Interviewer: The target is a bacterial acyl carrier protein: MSASQQPPTSSADATAREISEWLKKYMSELLSLPASDINTATTFDRYGLDSSAAVGMTGDLGDWLGIEVDTAAPYEHPTIEKLSRALASDKRLLARRAAQAGKATGS

The starting binder is a nanobody, numbered sequentially along its chain: QVQLQESGGGLVQAGGSLRLSCAASGNISSDVLMGWYRQAPGKEREFVAGILAKEEIYADSVKGRFTISRDNAKNTVYLQMNSLKPEDTAVYYCAALGGLLRPTYWGQGTQVTVSS

This is the structural model for those sequences.
């Protein structure tokens, strides 16, 4: 099957996919599993994510996104899929994304 | 490929108003984050206002004076600028922002000059 041109995608959907891929890689390294084996619909609890790992994950995720990610977030949004969608629509992330775009190599 | 074209810039007295338009040549969903940016001589480009669906975001320096809006049928984003000050003088750019790792698509810019 050949790929066809896609219409413009939503910014939130694109961001959710990017966060989901980051989380898959993070969980892959944490669990010593191939990223392809990480199911985004499986809960963090089912993967054995403890409170220490949750603090580490949200800290690293926050550093990457440039916002503070609450350590409670993986409990409130207990799968990669749910967490990435919640963060993709976070107003602070949208504002930071917008601000960062203005600071790219300017002249 | 998206192309953005700004219009509506010009010279205006302090306290006056201008309305900028940004027409997109490609179909851009209301789910794409659109923004207005400005760059004054010798300064970095800075964020002015953004719109995603019905969510509006403004820089503190323009809150209460500028309003961003979107007409999806016309594939156009607007910036209504009221109570203009000389420090609002800049080239204003329209931008379309994809995901975190996607490039920003920029317009060519339109000059706004506010005289005292």

Designer: All structures and effects on binding here are computed estimates, untested by experiment.

Interviewer: The first round puts valine in place of Ile57, which rests on target Leu94 and Ala95, and lysine in place of Leu101, which touches target Glu18 and hydrogen-bonds to it through the backbone. Does the binder hold on any differently?

Designer: Yes, it is predicted to lose hold, so the starting design remains our baseline. No reliable bound arrangement emerges, and neither swap can be blamed alone.

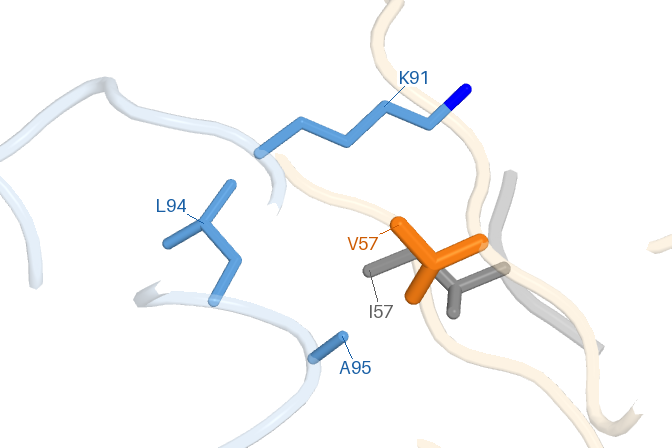
Valine in place of Ile57 near target Leu94 and Ala95, with the old side chain gray, the new one orange and target residues blue. The close-ups each come from a single predicted structure, whose polar contacts are dashed; the description keeps to bonds found in a majority of the models.

Interviewer: In the binder's CDR3 loop, Leu97 lies against target Arg97, Ala98 and Ala101, with a backbone hydrogen bond to Ser11. How does tyrosine in place of Leu97 alter recognition?

Designer: Predicted recognition worsens sharply, with no dependable placement. The larger ring may not fit against that target helix.

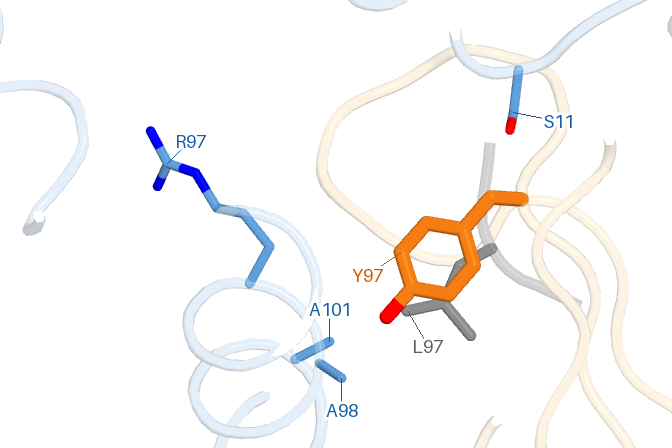
Tyrosine in place of Leu97, with target Ser11, Arg97, Ala98 and Ala101.

Interviewer: In CDR1, Asp31 touches target Ser10 and bonds backbone to backbone with Ser11, while binder Val32 meets target Thr9. Would isoleucine in place of Asp31 with arginine in place of Val32 mature affinity?

Designer: No, computed affinity erodes badly. The binding geometry is uncertain, so contacts cannot explain why.

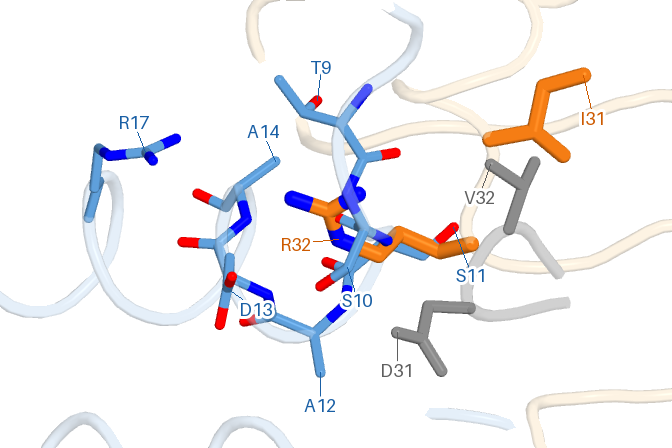
Isoleucine in place of Asp31 and arginine in place of Val32, overlaid on the baseline pose near target Thr9, Ser10 and Ser11.

Interviewer: At those same contacts with target Thr9 and the Arg97 helix, how does tyrosine in place of Val32 plus arginine in place of Leu97 compare with the baseline?

Designer: It falls far short in predicted affinity and finds no clear position. Repulsion from target Arg97 is possible, though uncharged tyrosine also fares badly at binder position 97, suggesting that shape matters.

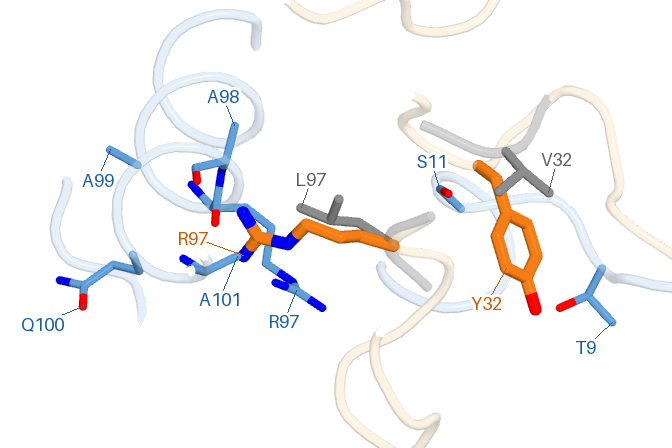
Tyrosine in place of Val32 and arginine in place of Leu97, overlaid on the baseline pose near target Thr9 and Arg97.

Interviewer: Take threonine in place of Val32, on target Thr9, and isoleucine in place of Leu101, on target Glu18. Do they compromise recognition?

Designer: Yes, modelled recognition suffers. Both swaps roughly preserve size, and without a trustworthy complex the cause stays open.

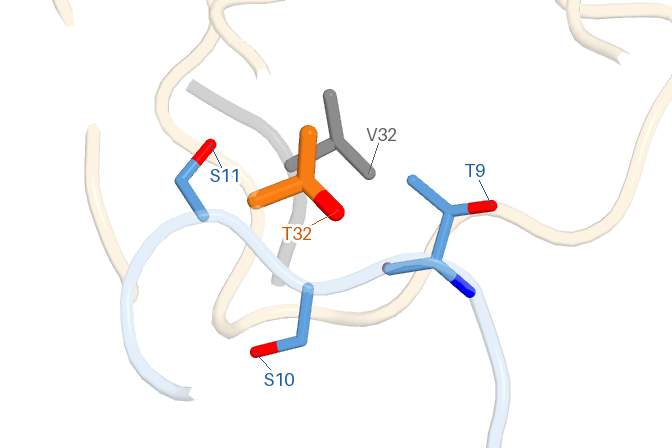
Threonine in place of Val32, with target Thr9, Ser10 and Ser11.

Interviewer: The backbone of Gly99, in CDR3, hydrogen-bonds to target Arg97. With glutamine in place of Gly99, does the grip change?

Designer: Yes, the predicted grip is much weaker and the placement unresolved. The loop may need glycine's small size or unusual backbone freedom.

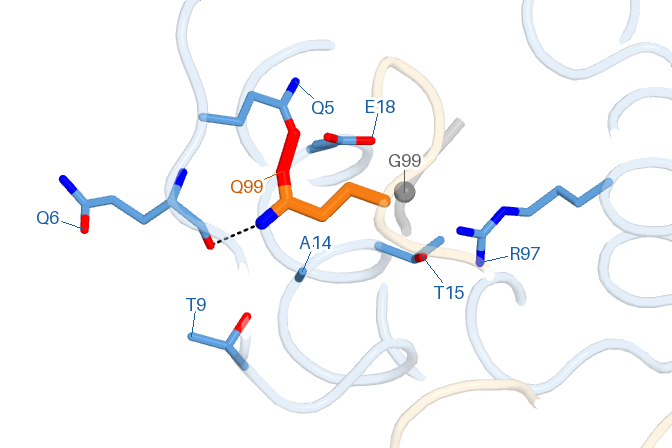
Glutamine in place of Gly99, with target Thr15, Glu18 and Arg97.

Interviewer: Its neighbour Gly98 only grazes target Ser11, Thr15 and Arg97. What does aspartate in place of Gly98 do to recognition?

Designer: Predicted recognition is essentially unchanged, so the baseline stays. Asp98 reaches target Pro8, binder Ser29 engages target Thr9, and binder Leu101 meets target Trp64. There seems to be room for a side chain here.

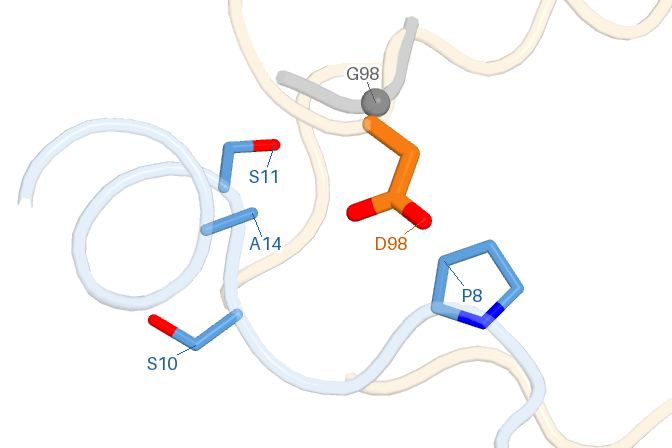
Aspartate in place of Gly98, with target Pro8, Ser11 and Ala14.

Interviewer: Binder Leu100 nestles among target Thr15, Trp64 and Arg97, its backbone bonded to Glu18. Is arginine in place of Leu100 an affinity-maturing swap?

Designer: No, expected affinity drops, and no convincing complex forms. A charged group probably suits this partly nonpolar niche poorly.

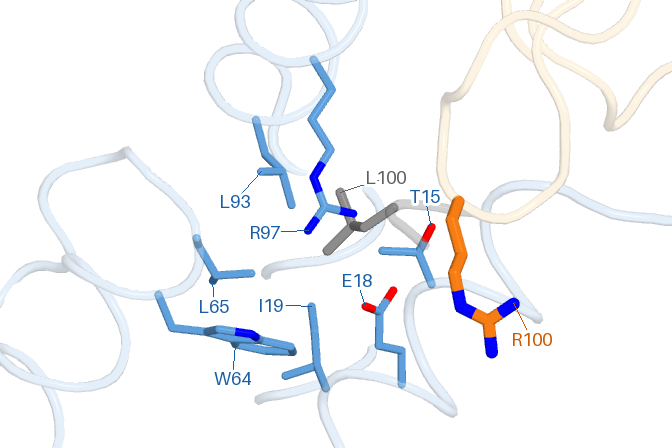
Arginine in place of Leu100, with target Thr15, Trp64 and Arg97.

Interviewer: This round has tyrosine in place of Asp31, beside target Ser10 and Ser11, and glutamate in place of Gly99, which bonds to target Arg97. How does it compare?

Designer: Its predicted affinity falls short of the baseline, with no settled geometry. Losing glycine may contribute, but the pair doesn't isolate that.

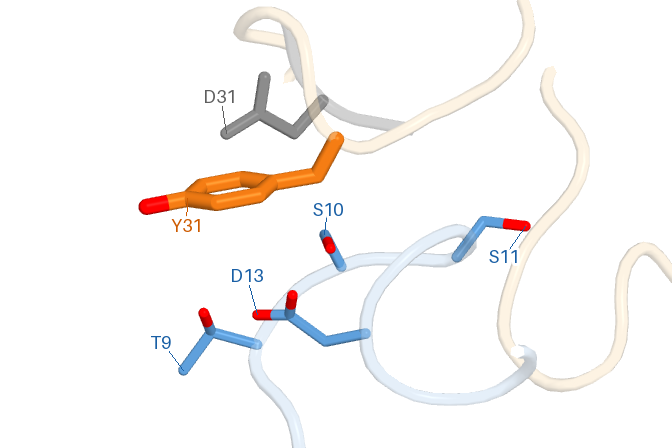
Tyrosine in place of Asp31, with target Ser10, Ser11 and Asp13.

Interviewer: At that same backbone link to target Arg97, does phenylalanine in place of Gly99 compromise recognition?

Designer: Yes, severely in the prediction, leaving no reliable contacts to read. Polar, acidic and aromatic replacements all appear in poorer designs, which points to a need for glycine itself.

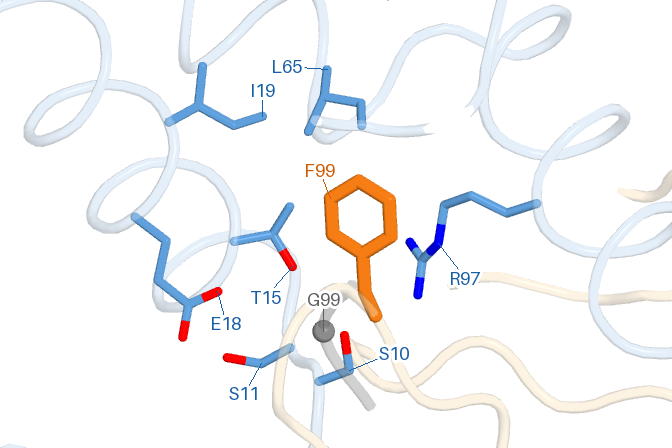
Phenylalanine in place of Gly99, with target Thr15, Glu18 and Arg97.

Interviewer: Ile28, in CDR1, has no consistent contact with the target. Does phenylalanine in place of Ile28 change the hold?

Designer: Not really; the modelled hold is as before, and the swap is left behind. The ring just brushes target Pro8, and binder Ser29 bonds to the target's Thr9 backbone. The position looks peripheral.

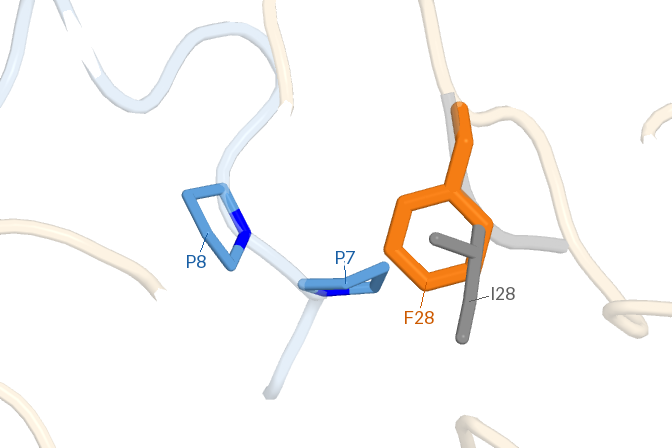
Phenylalanine in place of Ile28, with target Pro7 and Pro8.

Interviewer: How does leucine in place of Val32, which leans on target Thr9, affect recognition?

Designer: Computed recognition stays level, so valine remains. Leucine skims target Thr9, Ser10 and Ser11, and the bond from binder Ser29 appears again without evident benefit.

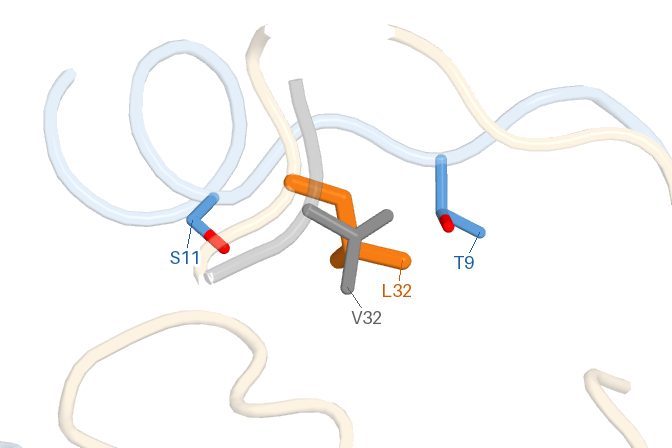
Leucine in place of Val32, with target Thr9 and Ser11.

Interviewer: Glu55, in CDR2, forms a salt bridge with target Lys91, while binder Gly98 hardly reaches the target. Would tryptophan in place of Glu55 with glutamate in place of Gly98 mature affinity?

Designer: Yes, predicted affinity improves, and this becomes the baseline. Trp55 covers target Lys91, Leu94 and Ala95, while binder Glu98 touches target Pro8 and hydrogen-bonds to Thr9. Binder Leu101 gains target Trp64, though binder Leu97 loses target Ala98. Nonpolar packing may outweigh the salt bridge, but either swap could supply the gain.

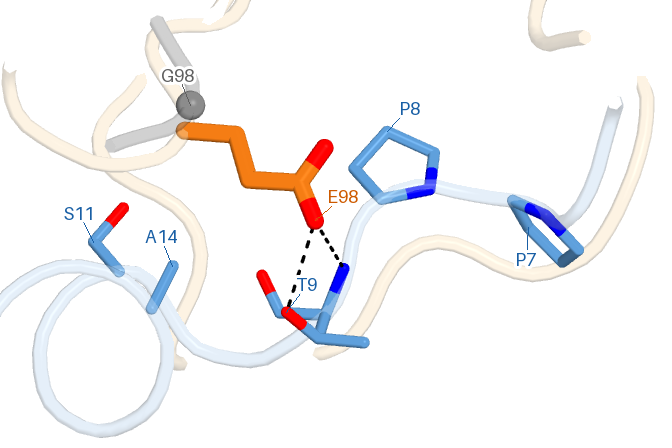
Glutamate in place of Gly98, with target Pro8, Thr9 and Ala14.

Interviewer: Binder Val32 now rests on target Pro8. How does threonine in place of Val32 measure up to this baseline?

Designer: It matches closely in expected affinity and isn't kept. Threonine hydrogen-bonds to the target's Thr9 backbone, perhaps merely replacing a bond to water.

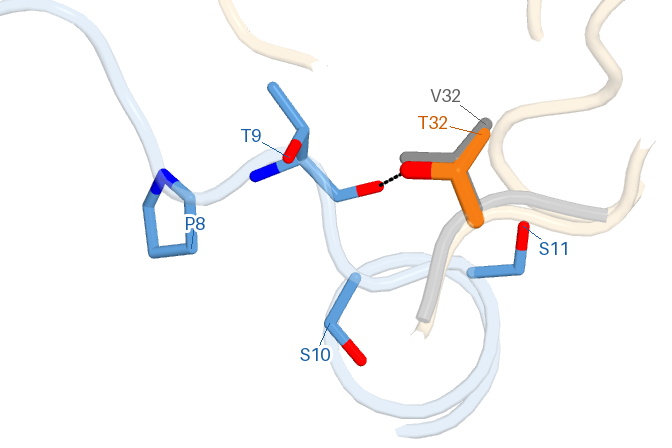
Threonine in place of Val32, with target Pro8 and Thr9.

Interviewer: Binder Leu33 makes a backbone bond to target Ser11. Binder Leu100 now contacts target Thr15, Leu93 and Arg97, still bonding to Glu18. Does histidine in place of Leu33 with glycine in place of Leu100 compromise recognition?

Designer: Yes, predicted recognition is far poorer and the docking uncertain. Stripping away the Leu100 side chain plausibly costs packing, although histidine could also be responsible.

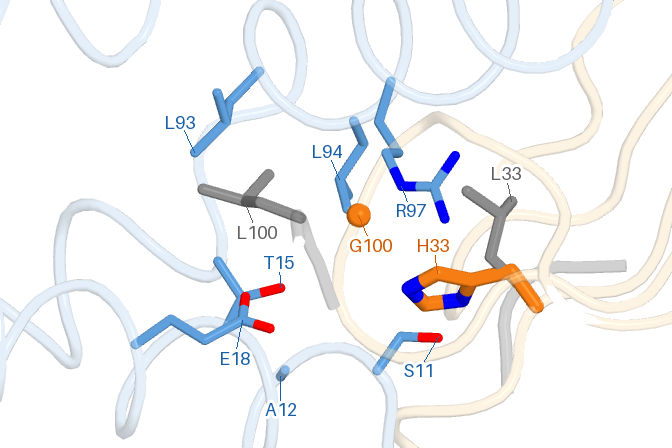
Histidine in place of Leu33 and glycine in place of Leu100, overlaid on the baseline pose near target Ser11, Thr15 and Leu93.

Interviewer: Leu52, in CDR2, sits against target Leu94. With lysine in place of Leu52, does the binder hold on differently?

Designer: Yes, it is predicted to hold on better, and the swap joins the baseline. Lysine keeps target Leu94, forms a salt bridge with Asp13 and hydrogen-bonds to the Ala88 backbone. Its hydrocarbon stem probably stands in for leucine while its charged tip reaches polar partners.

The binder also shifts. Its Ile57 meets target Leu94, and its Asp31 and Leu33 lose their bonds to target Ser11. Binder Asp31 leaves target Ser10 for Asp13, bringing like charges close.

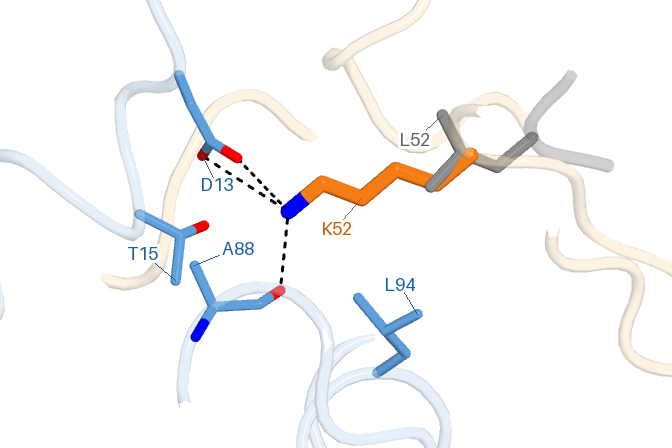
Lysine in place of Leu52, with target Asp13, Ala88 and Leu94.

Interviewer: Arg102, in CDR3, lies near the similarly charged target Arg17 and makes a backbone bond to target Arg97. How does glycine in place of Arg102 alter recognition?

Designer: Modelled recognition is about the same, so arginine stays. The backbone bond survives and the charge pairing disappears, but binder Tyr37, Trp55 and Leu100 each lose some packing. Those effects may cancel.

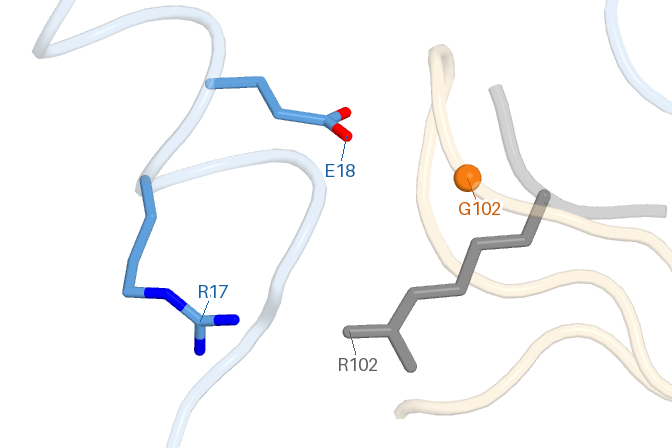
Glycine in place of Arg102, with target Arg17 and Glu18.

Interviewer: Nearby, binder Thr104 hydrogen-bonds to target Arg97. Would valine in place of Thr104 mature affinity?

Designer: No, computed affinity stays flat, and threonine is retained. Valine lacks the hydroxyl and only lightly meets target Arg97 and Ala101, suggesting that the bond adds little.

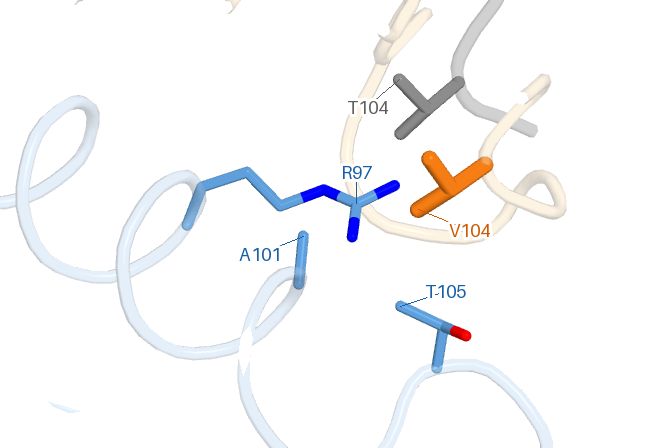
Valine in place of Thr104, with target Arg97 and Ala101.

Interviewer: Binder Trp55 now lies on target Lys91 and Leu94, and binder Leu101 touches and bonds to target Glu18. How does isoleucine in place of Trp55 with phenylalanine in place of Leu101 compare?

Designer: It outperforms the baseline in predicted affinity, and both swaps are kept. Isoleucine contacts target Ser89, Lys91 and Leu94, while phenylalanine preserves the target Glu18 contacts and adds Trp64. Binder Glu56 and Ile57 gain contacts with target Lys91, while binder Tyr37 and Trp106 lose packing on target Ala98 and Ala101, respectively. A closer CDR2 fit and aromatic packing could both help, but their shares can't be separated.

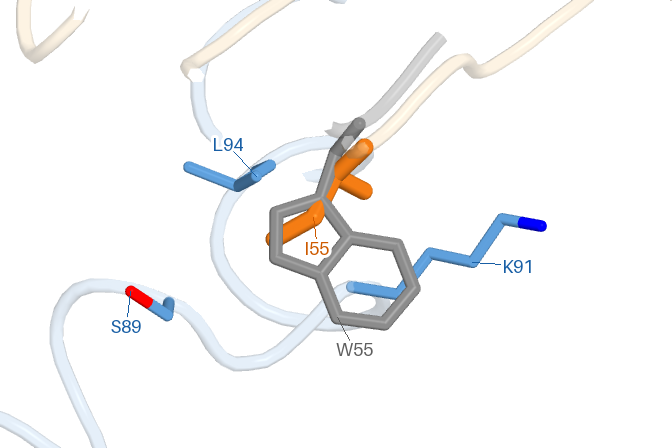
Isoleucine in place of Trp55, with target Ser89, Lys91 and Leu94.

Interviewer: Which design comes out best overall?

Designer: That one, carrying Lys52, Ile55, Glu98 and Phe101. It is predicted to bind far better than the start, with a confidently modelled interface: QVQLQESGGGLVQAGGSLRLSCAASGNISSDVLMGWYRQAPGKEREFVAGIKAKIEIYADSVKGRFTISRDNAKNTVYLQMNSLKPEDTAVYYCAALEGLFRPTYWGQGTQVTVSS

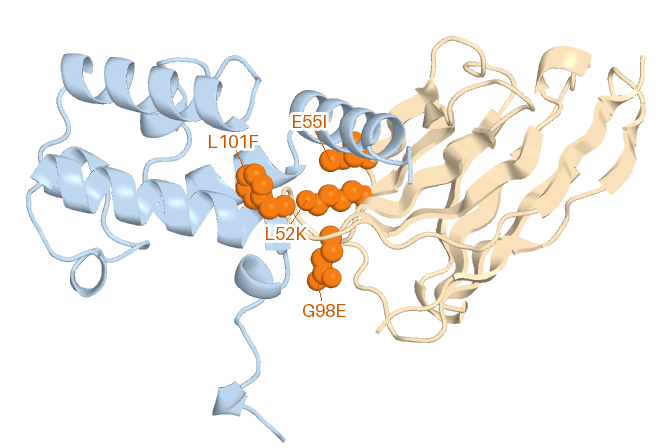
The whole final complex, with the target pale blue, the binder pale orange and side chains that differ from the start as orange spheres.

Interviewer: What does this target want from a binder?

Designer: The predictions favor nonpolar coverage of the target's helical surface from Ser89 to Gly102, supplied by binder Leu33, Ile55, Ile57 and Leu97 and the framework aromatics Tyr37 and Phe47. They also favor a long, positive side chain at binder position 52, spanning target Leu94 and Asp13. That is the only gain traced to a single swap.

In CDR3, they favor glycine at 99, leucine at 100 and backbone hydrogen bonds to target Glu18 and Arg97. Binder Phe101, against target Trp64, and binder Glu98, which ends up on target Ala14, belong to favorable pairs.

Binder positions 28, 32, 102 and 104 tolerate the single swaps tried without predicted gain. What the models discourage is a side chain at 99, a bulkier residue at 97, or giving up the nonpolar side chain at 100.